# Nanobody Meets Actinobacterial Protein: An Interface, One Mutation at a Time

The target is an unannotated protein from Actinomycetota, and the sequence shown may be one domain of it. The binder is a nanobody. Both are numbered sequentially along the chain shown, not by an antibody scheme.

Target sequence: MPGWRPLFVTDDEGTAGTLGDVASLRLFARAREIAGTGAADVPGATVDEVVAEAVRRFGPDFAELLASCRIWLNGEAVSGSTAVTDKDEVAVLPPVSGGCR

Starting nanobody, the first baseline: EVQLVESGGGLVRAGGSLRLSCAASLRISSFGGGFFGWFRQDPGKEREFVAAIIISSDATSYPDSVKGRFTISKDNARNAVYLQMNNLKPEDTAVYYCAVNRLNPETGQYNAYWGQGTQVTVSS

Folding the sequences together gives this model.
């Protein structure tokens, strides 16, 4: 595999500010339909970076959908600055519609 | 909840420069997380990613088509995001949209807000 490079860099060009890790992104329901896949490897060192790269890759319809989705890291709610590694799973969970509640 | 207003578009000769501005209705420093982006769209085509900046770190990202020519920046004091476009080419002609995916820390959702778009036309 070609080496993974961080897609985000800081203004300080003299300092390497990213880990270059690739997170496992899980996509369900409408998110999967818009993305065309239920899983993807997405570079990013933080949740914000992973989500930003997903928007870049999957387009503005995906960005709009995020307003109704929850983002989980390994099954837990997260902040955007939370670090992400290649052992982590980021899930994009659209709301469940239908007869429950 | 967040309004974004773009300005700075116009007609420019190939090789020229233009700076787009995107004013936000809420203080960027109060956002818990998320990112701003610039997208562009030709009539009849899909919107194309142009640049992104991470709110918490100011880290930036660009596709190869604009890397080295375009620069996104954020000014928390002016409550604005900018796109500096240098060495413009006719193929850069498009409507440019500012967007933000703001992380709501209570829900874990990235709320998306879009500006109205500003036209950039590059003549040869």
């Amino acid at each position: 595999m070609p080496g993974w490079r961080p897609l985000f860099v800081t203004d300080d060009e003299g300092t390497a500010g990213t880990l270059g890790d690739v997170a496992s992104l899980r996509l369900f329901a409408r998110a999967r339909e818009i993305a065309g896949t239920g899983a993807a490897d997405v570079p990013g060192a933080t949740v914000d970076e992973v989500v930003a790269e997903a928007v870049r890759r999957f387009g503005p319809d995906f960005a709009e959908l995020l307003a109704s989705c929850r983002i989980w890291l390994n099954g837990e709610a997260v902040s955007g600055s939370t670090a992400v590694t290649d052992k982590d799973e980021v899930a994009v969970l659209p709301p469940v519609s239908g007869g429950c509640r | 909840e967040v309004q974004l207003v773009e300005s700075g578009g116009g007609l420019v000769r190939a090789g020229g420069s233009l700076r787009l501005s995107c004013a936000a209705s809420l203080r960027i420093s109060s956002f818990g997380g998320g990112f701003f982006g610039w997208f562009r769209q030709d009539p009849g085509k899909e919107r194309e990613f142009v640049a992104a900046i991470i709110i918490s770190s100011d880290a930036t990202s660009y596709p190869d088509s604009v890397k080295g020519r375009f620069t996104i920046s954020k000014d928390n004091a002016r409550n604005a995001v900018y796109l500096q476009m240098n060495n413009l080419k006719p193929e850069d002609t498009a409507v440019y949209y500012c967007a933000v995916n703001r992380l709501n820390p209570e829900t874990g959702q990235y709320n998306a807000y879009w500006g109205q778009g500003t036209q950039v036309t590059v003549s040869s």

Every structure and outcome described here was computed, not measured; the verdicts rest on predicted interface scores, not on affinities from the bench.

## CDR2 and CDR3: positions 59 and 110

The first design carried A59G, in CDR2. Think of A59G as a neutral edit for predicted binding; the baseline stayed as it was. The binder's A59 had packed against the target's F8 and T10, and G59 made no steady contact. Alanine's side chain is a single methyl group, so there was probably little to lose. Elsewhere, the binder's F39 picked up the target's P60, while A52 let go of F8.

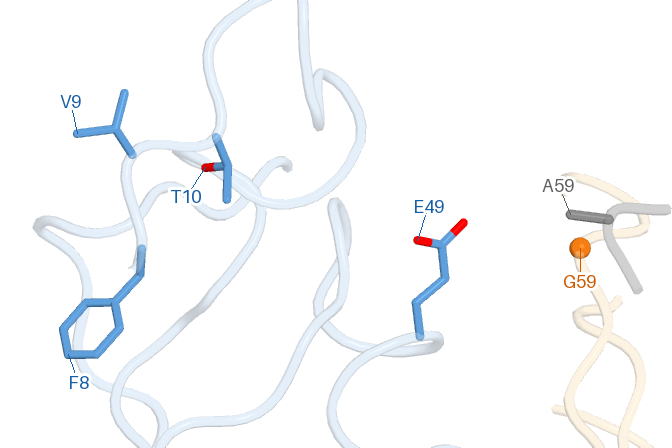
A59G with the target's F8, V9, T10 and E49; the old side chain is gray, the new one orange and the target's residues blue. The close-ups each come from a single predicted structure, whose polar contacts are dashed; some don't hold up in repeat predictions, and the text doesn't count them.

Next came Y110H, near the end of CDR3. With Y110H, this binder was predicted to grip the target about the same, so the baseline was kept. Y110 had hydrogen-bonded to the target's D48 and packed on D48, V51, L66 and I71. H110 kept only L66 and I71, and its side chain gained a hydrogen bond to the backbone of L66. The backbone pairing at this position moved from the target's A67 to C69. The gains and losses may simply have offset each other.

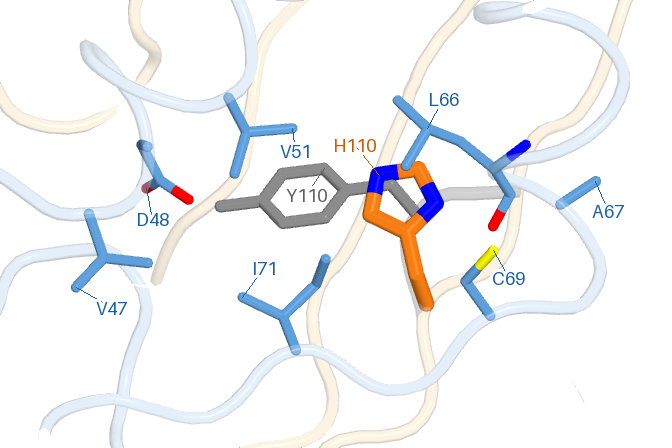
Y110H beside the target's D48, V51, L66 and I71.

The same position then received Y110M. Provided Y110M was present, the binder's hold on the target was predicted to tighten, and this design became the new baseline. Like histidine, M110 gave up D48 and V51, kept L66 and I71, and paired its backbone with C69. Unlike histidine, it is nonpolar, which probably suits the nonpolar L66 and I71 better. The binder's L103 also moved from the target's S79 onto I71.

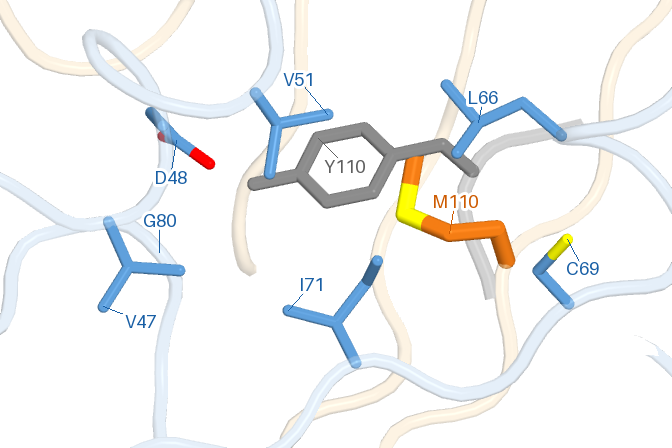
Y110M beside the target's D48, V51, L66 and I71.

Attention returned to CDR2 with A59Y. Here was the takeaway for A59Y: binding was predicted to improve, and the mutation was carried forward. A59 had touched the target's F8 and V9. Y59 turned to a different surface, packing on E49 and E53 and hydrogen-bonding to E53. Tyrosine brings both a broad ring and a hydroxyl, a likely reason it could use these acidic residues where alanine could not. The binder's F39 also gained contacts with V55, P60 and A63.

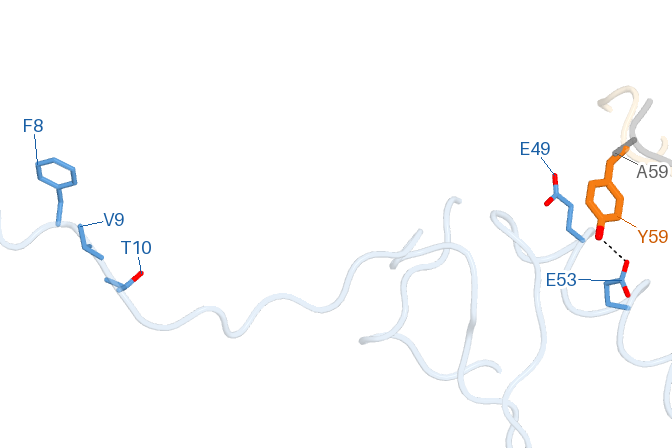
A59Y with the target's F8, V9, E49 and E53.

## CDR3 and CDR1: positions 108, 32 and 35

G108S altered a CDR3 glycine whose backbone paired with the target's I71. Think of G108S as a large downgrade to predicted binding; the baseline was unchanged. The pairing with I71 survived, and S108 even added packing on A77. Because glycine has no side chain, even serine's small one may have been too much here. A salt bridge between the binder's R47 and the target's D61 also disappeared.

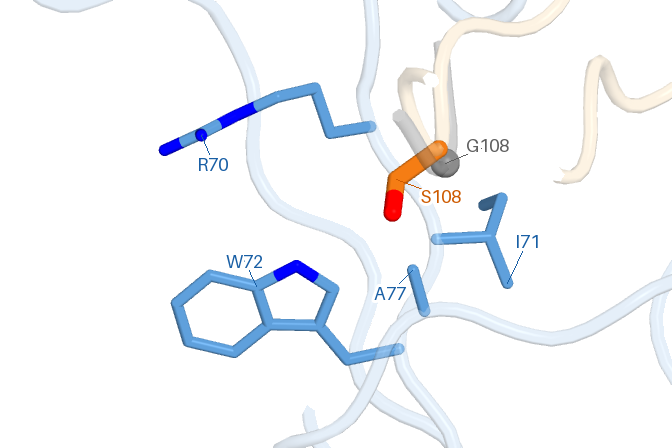
G108S with the target's R70, I71, W72 and A77.

G32F placed a large aromatic residue in CDR1. With G32F, this binder was predicted to grip the target far worse, and the mutation was dropped. Neither G32 nor F32 made steady contact with the target, so nothing at the position itself explains the result. The changes lay elsewhere: F39 lost P60, M110 lost I71, and the salt bridge from R47 to D61 was gone. These contacts leave the cause open.

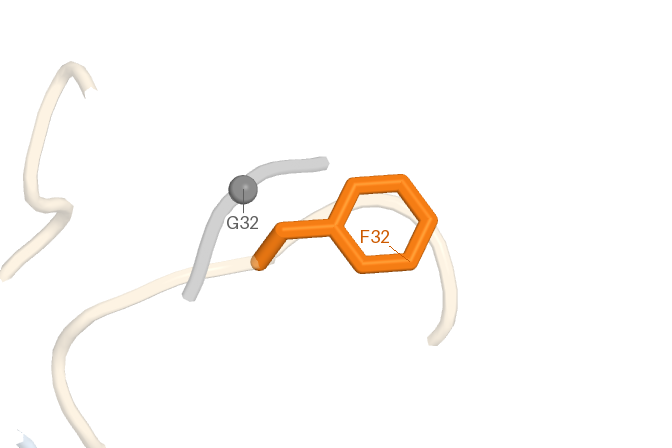
G32F, with the old binder laid onto the new pose; no target residue lies close enough to be drawn.

F35L also fell in CDR1. Provided F35L was present, the binder's hold on the target was predicted to loosen greatly, so F35 stayed. The phenylalanine had packed on the target's V51, A52 and V55; L35 reached only A52. Leucine is nonpolar too, but it lacks the flat aromatic ring, which may be what this patch rewards. The neighboring G34 also lost its backbone hydrogen bond to D48, and the binder's E46 came close to D61, a residue of the same negative charge.

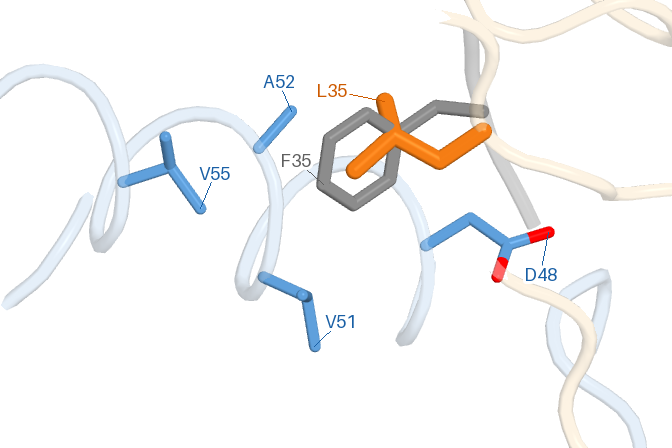
F35L with the target's D48, V51, A52 and V55.

## CDR2 and CDR1: positions 59, 34 and 61

Y59S replaced the tyrosine now in the baseline with a much smaller residue. Here was the takeaway for Y59S: binding was predicted to deteriorate, though less severely than in the three designs before it, and Y59 was retained. S59 made a hydrogen bond to the target's E49 but lost the packing on E49 and E53 and the hydrogen bond to E53. A hydroxyl alone, without the ring, was probably not enough. F39 and R47 both lost their packing on P60 as well.

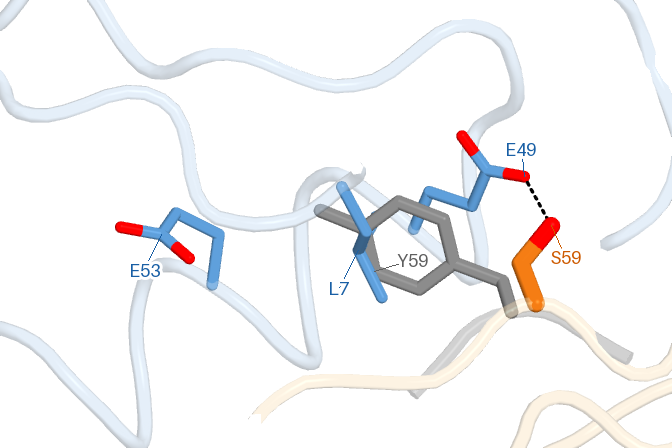
Y59S with the target's L7, E49 and E53.

G34H changed another CDR1 glycine. Think of G34H as a large downgrade to predicted binding; the baseline kept its glycine. The backbone of G34 had hydrogen-bonded to the target's D48, whereas H34 had only a marginal contact there. The imidazole ring is far bulkier than glycine's hydrogen and may have disturbed that close approach. The binder's I54 also lost its packing on E49, although Q109 gained a hydrogen bond to the backbone of S68.

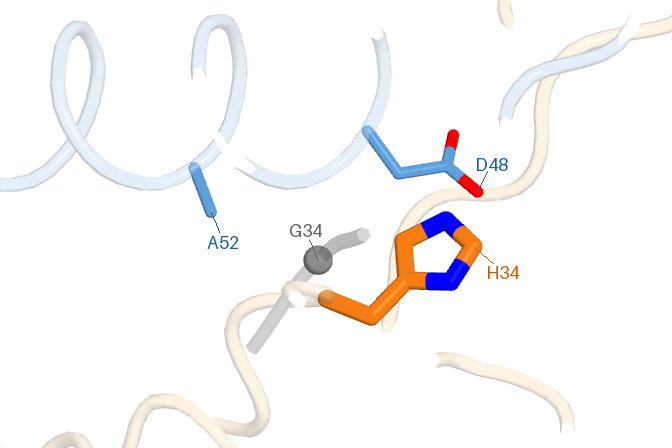
G34H with the target's D48 and A52, the old binder laid onto the new pose.

S61R brought a long, positively charged side chain into CDR2. With S61R, this binder was predicted to grip the target far worse, and the baseline stood. S61 had hydrogen-bonded to the target's E53. Arginine might look like a natural partner for that negative charge, yet R61 made no steady contact with the target, and Y59 lost both its packing on E53 and its hydrogen bond to it. The side chain was perhaps too large for this spot.

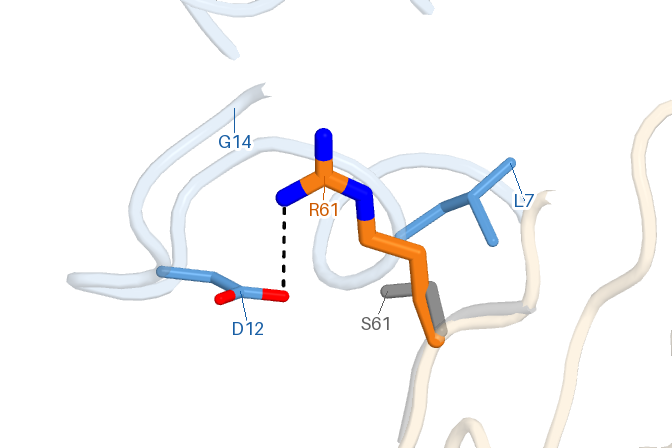
S61R with the target's L7, D12 and G14, the old binder laid onto the new pose.

## CDR3 and CDR1: positions 108, 35 and 101

G108K returned to the CDR3 glycine, this time with a long, charged side chain. Provided G108K was present, the binder's hold on the target was predicted to loosen greatly, and G108 stayed. The model could not place this design reliably against the target, so there are no new contacts to interpret. The result is consistent with a site that has little room for a side chain, but it cannot show how the lysine fails.

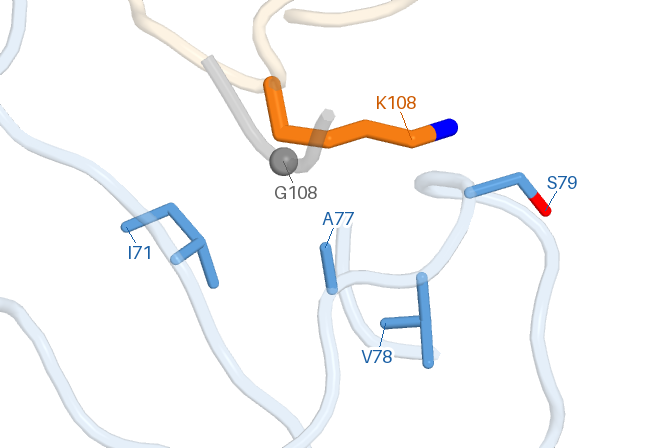
G108K near the target's I71, A77, V78 and S79.

G108R tried the other long, positive residue. Here was the takeaway for G108R: binding was predicted to deteriorate sharply, and the baseline did not move. The backbone pairing with the target's I71 remained, and R108 packed on W72 and A77. It also sat close to the target's R70, placing two positive charges near each other. That repulsion may have added to the cost of size.

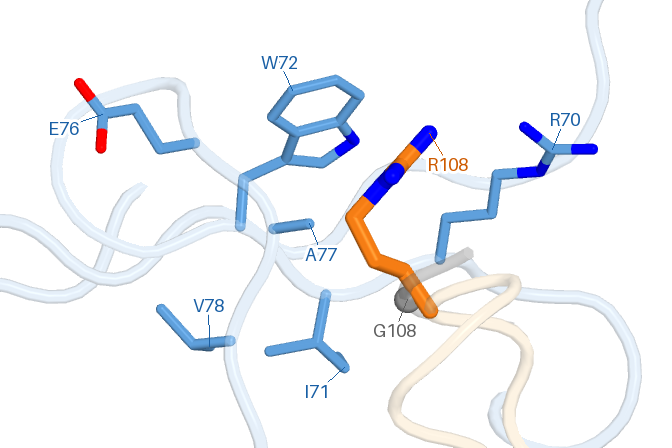
G108R with the target's R70, I71, W72 and A77.

F35M offered a flexible nonpolar side chain in CDR1. Think of F35M as a large downgrade to predicted binding; F35 was kept again. M35 retained only A52, losing the target's V51 and V55 just as leucine had. Methionine is long but not aromatic, so the missing ring is again the likeliest explanation. E46 once more came near the like-charged D61.

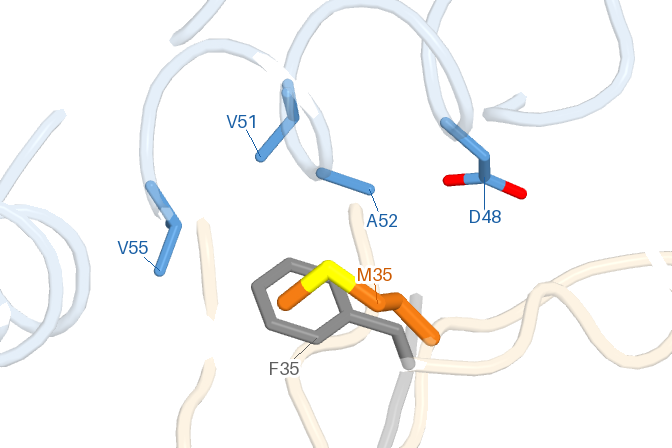
F35M with the target's D48, V51, A52 and V55.

N101F swapped a polar residue for a large aromatic one at the start of the CDR3 contact region. With N101F, this binder was predicted to grip the target far better, and the design became the new baseline. N101 had made only marginal contact with the target's A63 and L66; F101 packed firmly on both. Covering two nonpolar residues with a nonpolar ring is a plausible source of the gain. The salt bridge from R47 to D61 was lost here too, so its absence alone does not signal a poorer design.

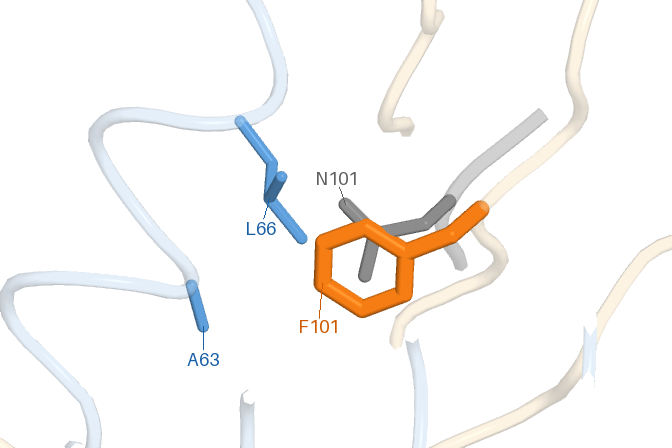
N101F with the target's A63 and L66.

## CDR1 and CDR2: positions 35, 54 and 61

F35W exchanged one aromatic residue for a larger one. Provided F35W was present, the binder's hold on the target was predicted to hold steady, leaving the baseline in place. W35 kept the target's V51, A52 and V55 and added D48, while M110 lost its packing on I71. The position seems to accept a second aromatic ring, but the extra size brought no predicted benefit.

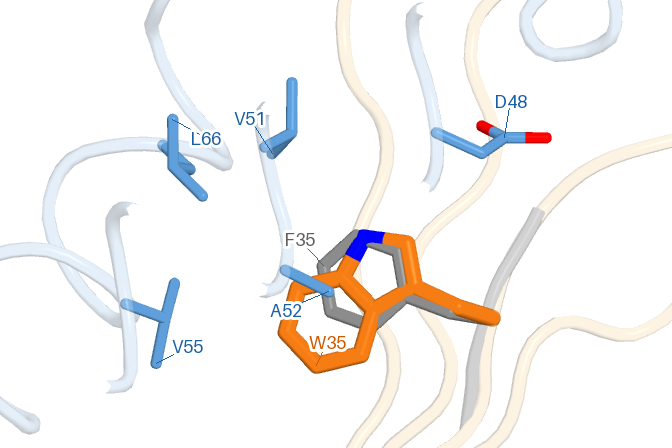
F35W with the target's D48, V51, A52 and V55.

I54H put a polar ring in place of a nonpolar CDR2 side chain. Here was the takeaway for I54H: binding was predicted to deteriorate sharply, and I54 remained. H54 still packed on the target's D48 and E49, the same two residues isoleucine had touched. Only the packing of Y59 on E53 was lost. That seems a small change for so large a drop, and the contacts do not account for it.

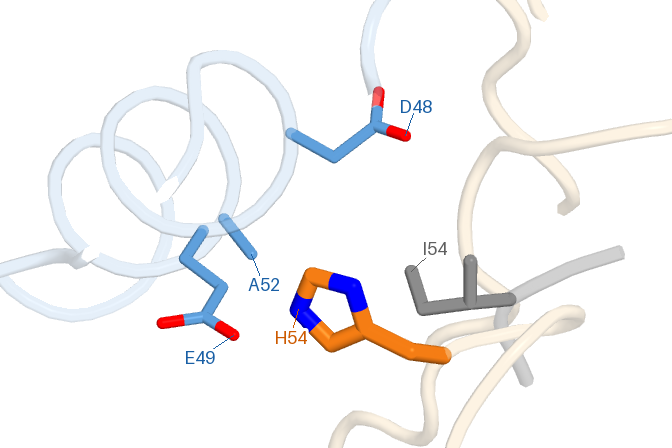
I54H with the target's D48, E49 and A52.

S61V tested a compact nonpolar residue in CDR2. Think of S61V as a neutral edit for predicted binding; the baseline kept its serine. The hydrogen bond from S61 to the target's E53 was gone, but V61 packed on A52, E53 and R56. New packing probably compensated for the lost polar contact.

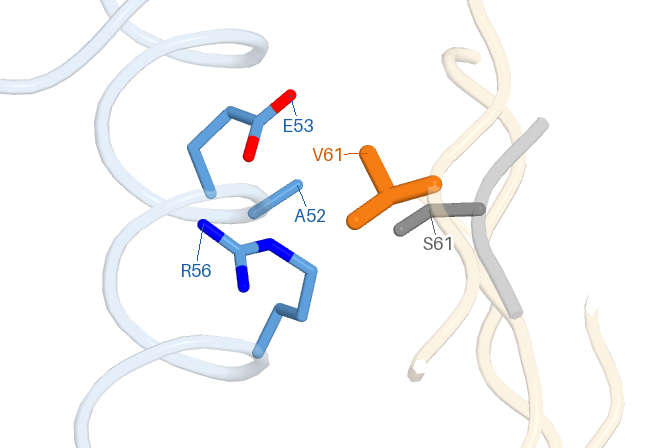
S61V with the target's A52, E53 and R56.

## CDR3: positions 109 and 108

Q109R added a positive charge to CDR3. With Q109R, this binder was predicted to grip the target about the same, so Q109 stayed. The glutamine side chain had hydrogen-bonded to the backbone of the target's A67 and C69. R109 lost both bonds and instead packed on R70, despite their like charges. The salt bridge between R47 and D61 returned, which may have helped balance the losses.

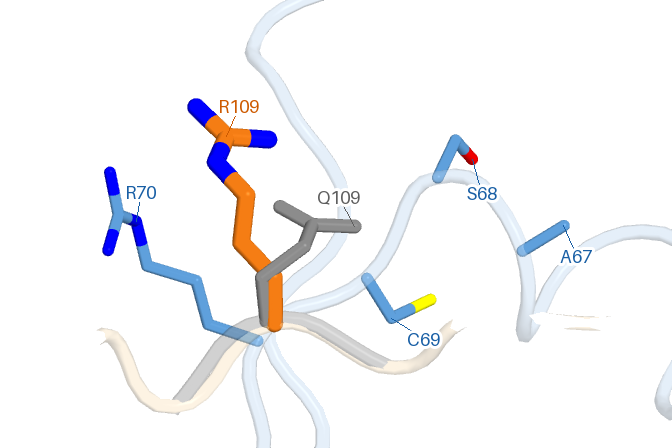
Q109R with the target's A67, S68, C69 and R70.

G108V put a branched nonpolar side chain on the CDR3 glycine. Provided G108V was present, the binder's hold on the target was predicted to loosen, though not as drastically as with serine, lysine or arginine. The baseline was left as it was. V108 kept the backbone pairing with the target's I71 and packed on A77, while L103 gained V78. Against that, P105 lost S79, and Q109 lost its hydrogen bond to the backbone of C69. Once again, added contact did not repay the apparent cost of a side chain here.

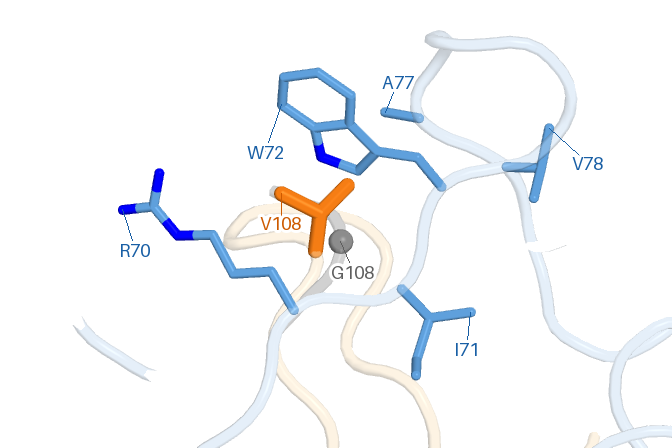
G108V with the target's R70, I71, W72, A77 and V78.

## The finished interface

The best design carried A59Y + N101F + Y110M and was predicted to bind far better than the starting nanobody.

Final nanobody: EVQLVESGGGLVRAGGSLRLSCAASLRISSFGGGFFGWFRQDPGKEREFVAAIIISSDYTSYPDSVKGRFTISKDNARNAVYLQMNNLKPEDTAVYYCAVFRLNPETGQMNAYWGQGTQVTVSS

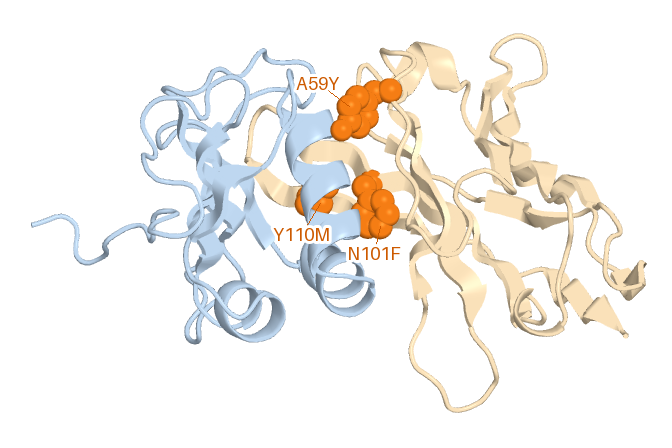
The whole final complex, with the target pale blue, the binder pale orange and the side chains of A59Y, N101F and Y110M as orange spheres.

## What this target wants from a binder

The predictions favor nonpolar side chains over the target's nonpolar surface. At position 101, phenylalanine covered A63 and L66 far better than asparagine. At 110, methionine on L66 and I71 outranked tyrosine, while histidine merely matched tyrosine. At 35, an aromatic ring over V51, A52 and V55 looks important: phenylalanine and tryptophan ranked alike, and leucine and methionine fell far behind.

Beside the acidic E49 and E53, position 59 favored tyrosine, which combines a ring with a hydroxyl. Alanine and serine ranked below it, and glycine was no better than alanine. Nearby, position 61 accepted serine or valine but not arginine, so a positive charge is no guaranteed match for an acidic neighbor.

Glycine is best left alone at 108, where serine, valine, lysine and arginine all ranked lower even when the backbone pairing with I71 survived. It also seems preferable at 34, near D48, and at 32, though each was tested with only one replacement and the cause at 32 is unclear. Isoleucine at 54 is worth keeping over histidine, again for reasons the contacts do not show. Position 109 is more forgiving, since glutamine and arginine ranked alike.

Two habits are worth avoiding: counting new contacts as proof of improvement, and treating the salt bridge from R47 to D61 as essential. Each mutation was judged alone, but against the baseline of its moment, so its predicted effect could differ in another background.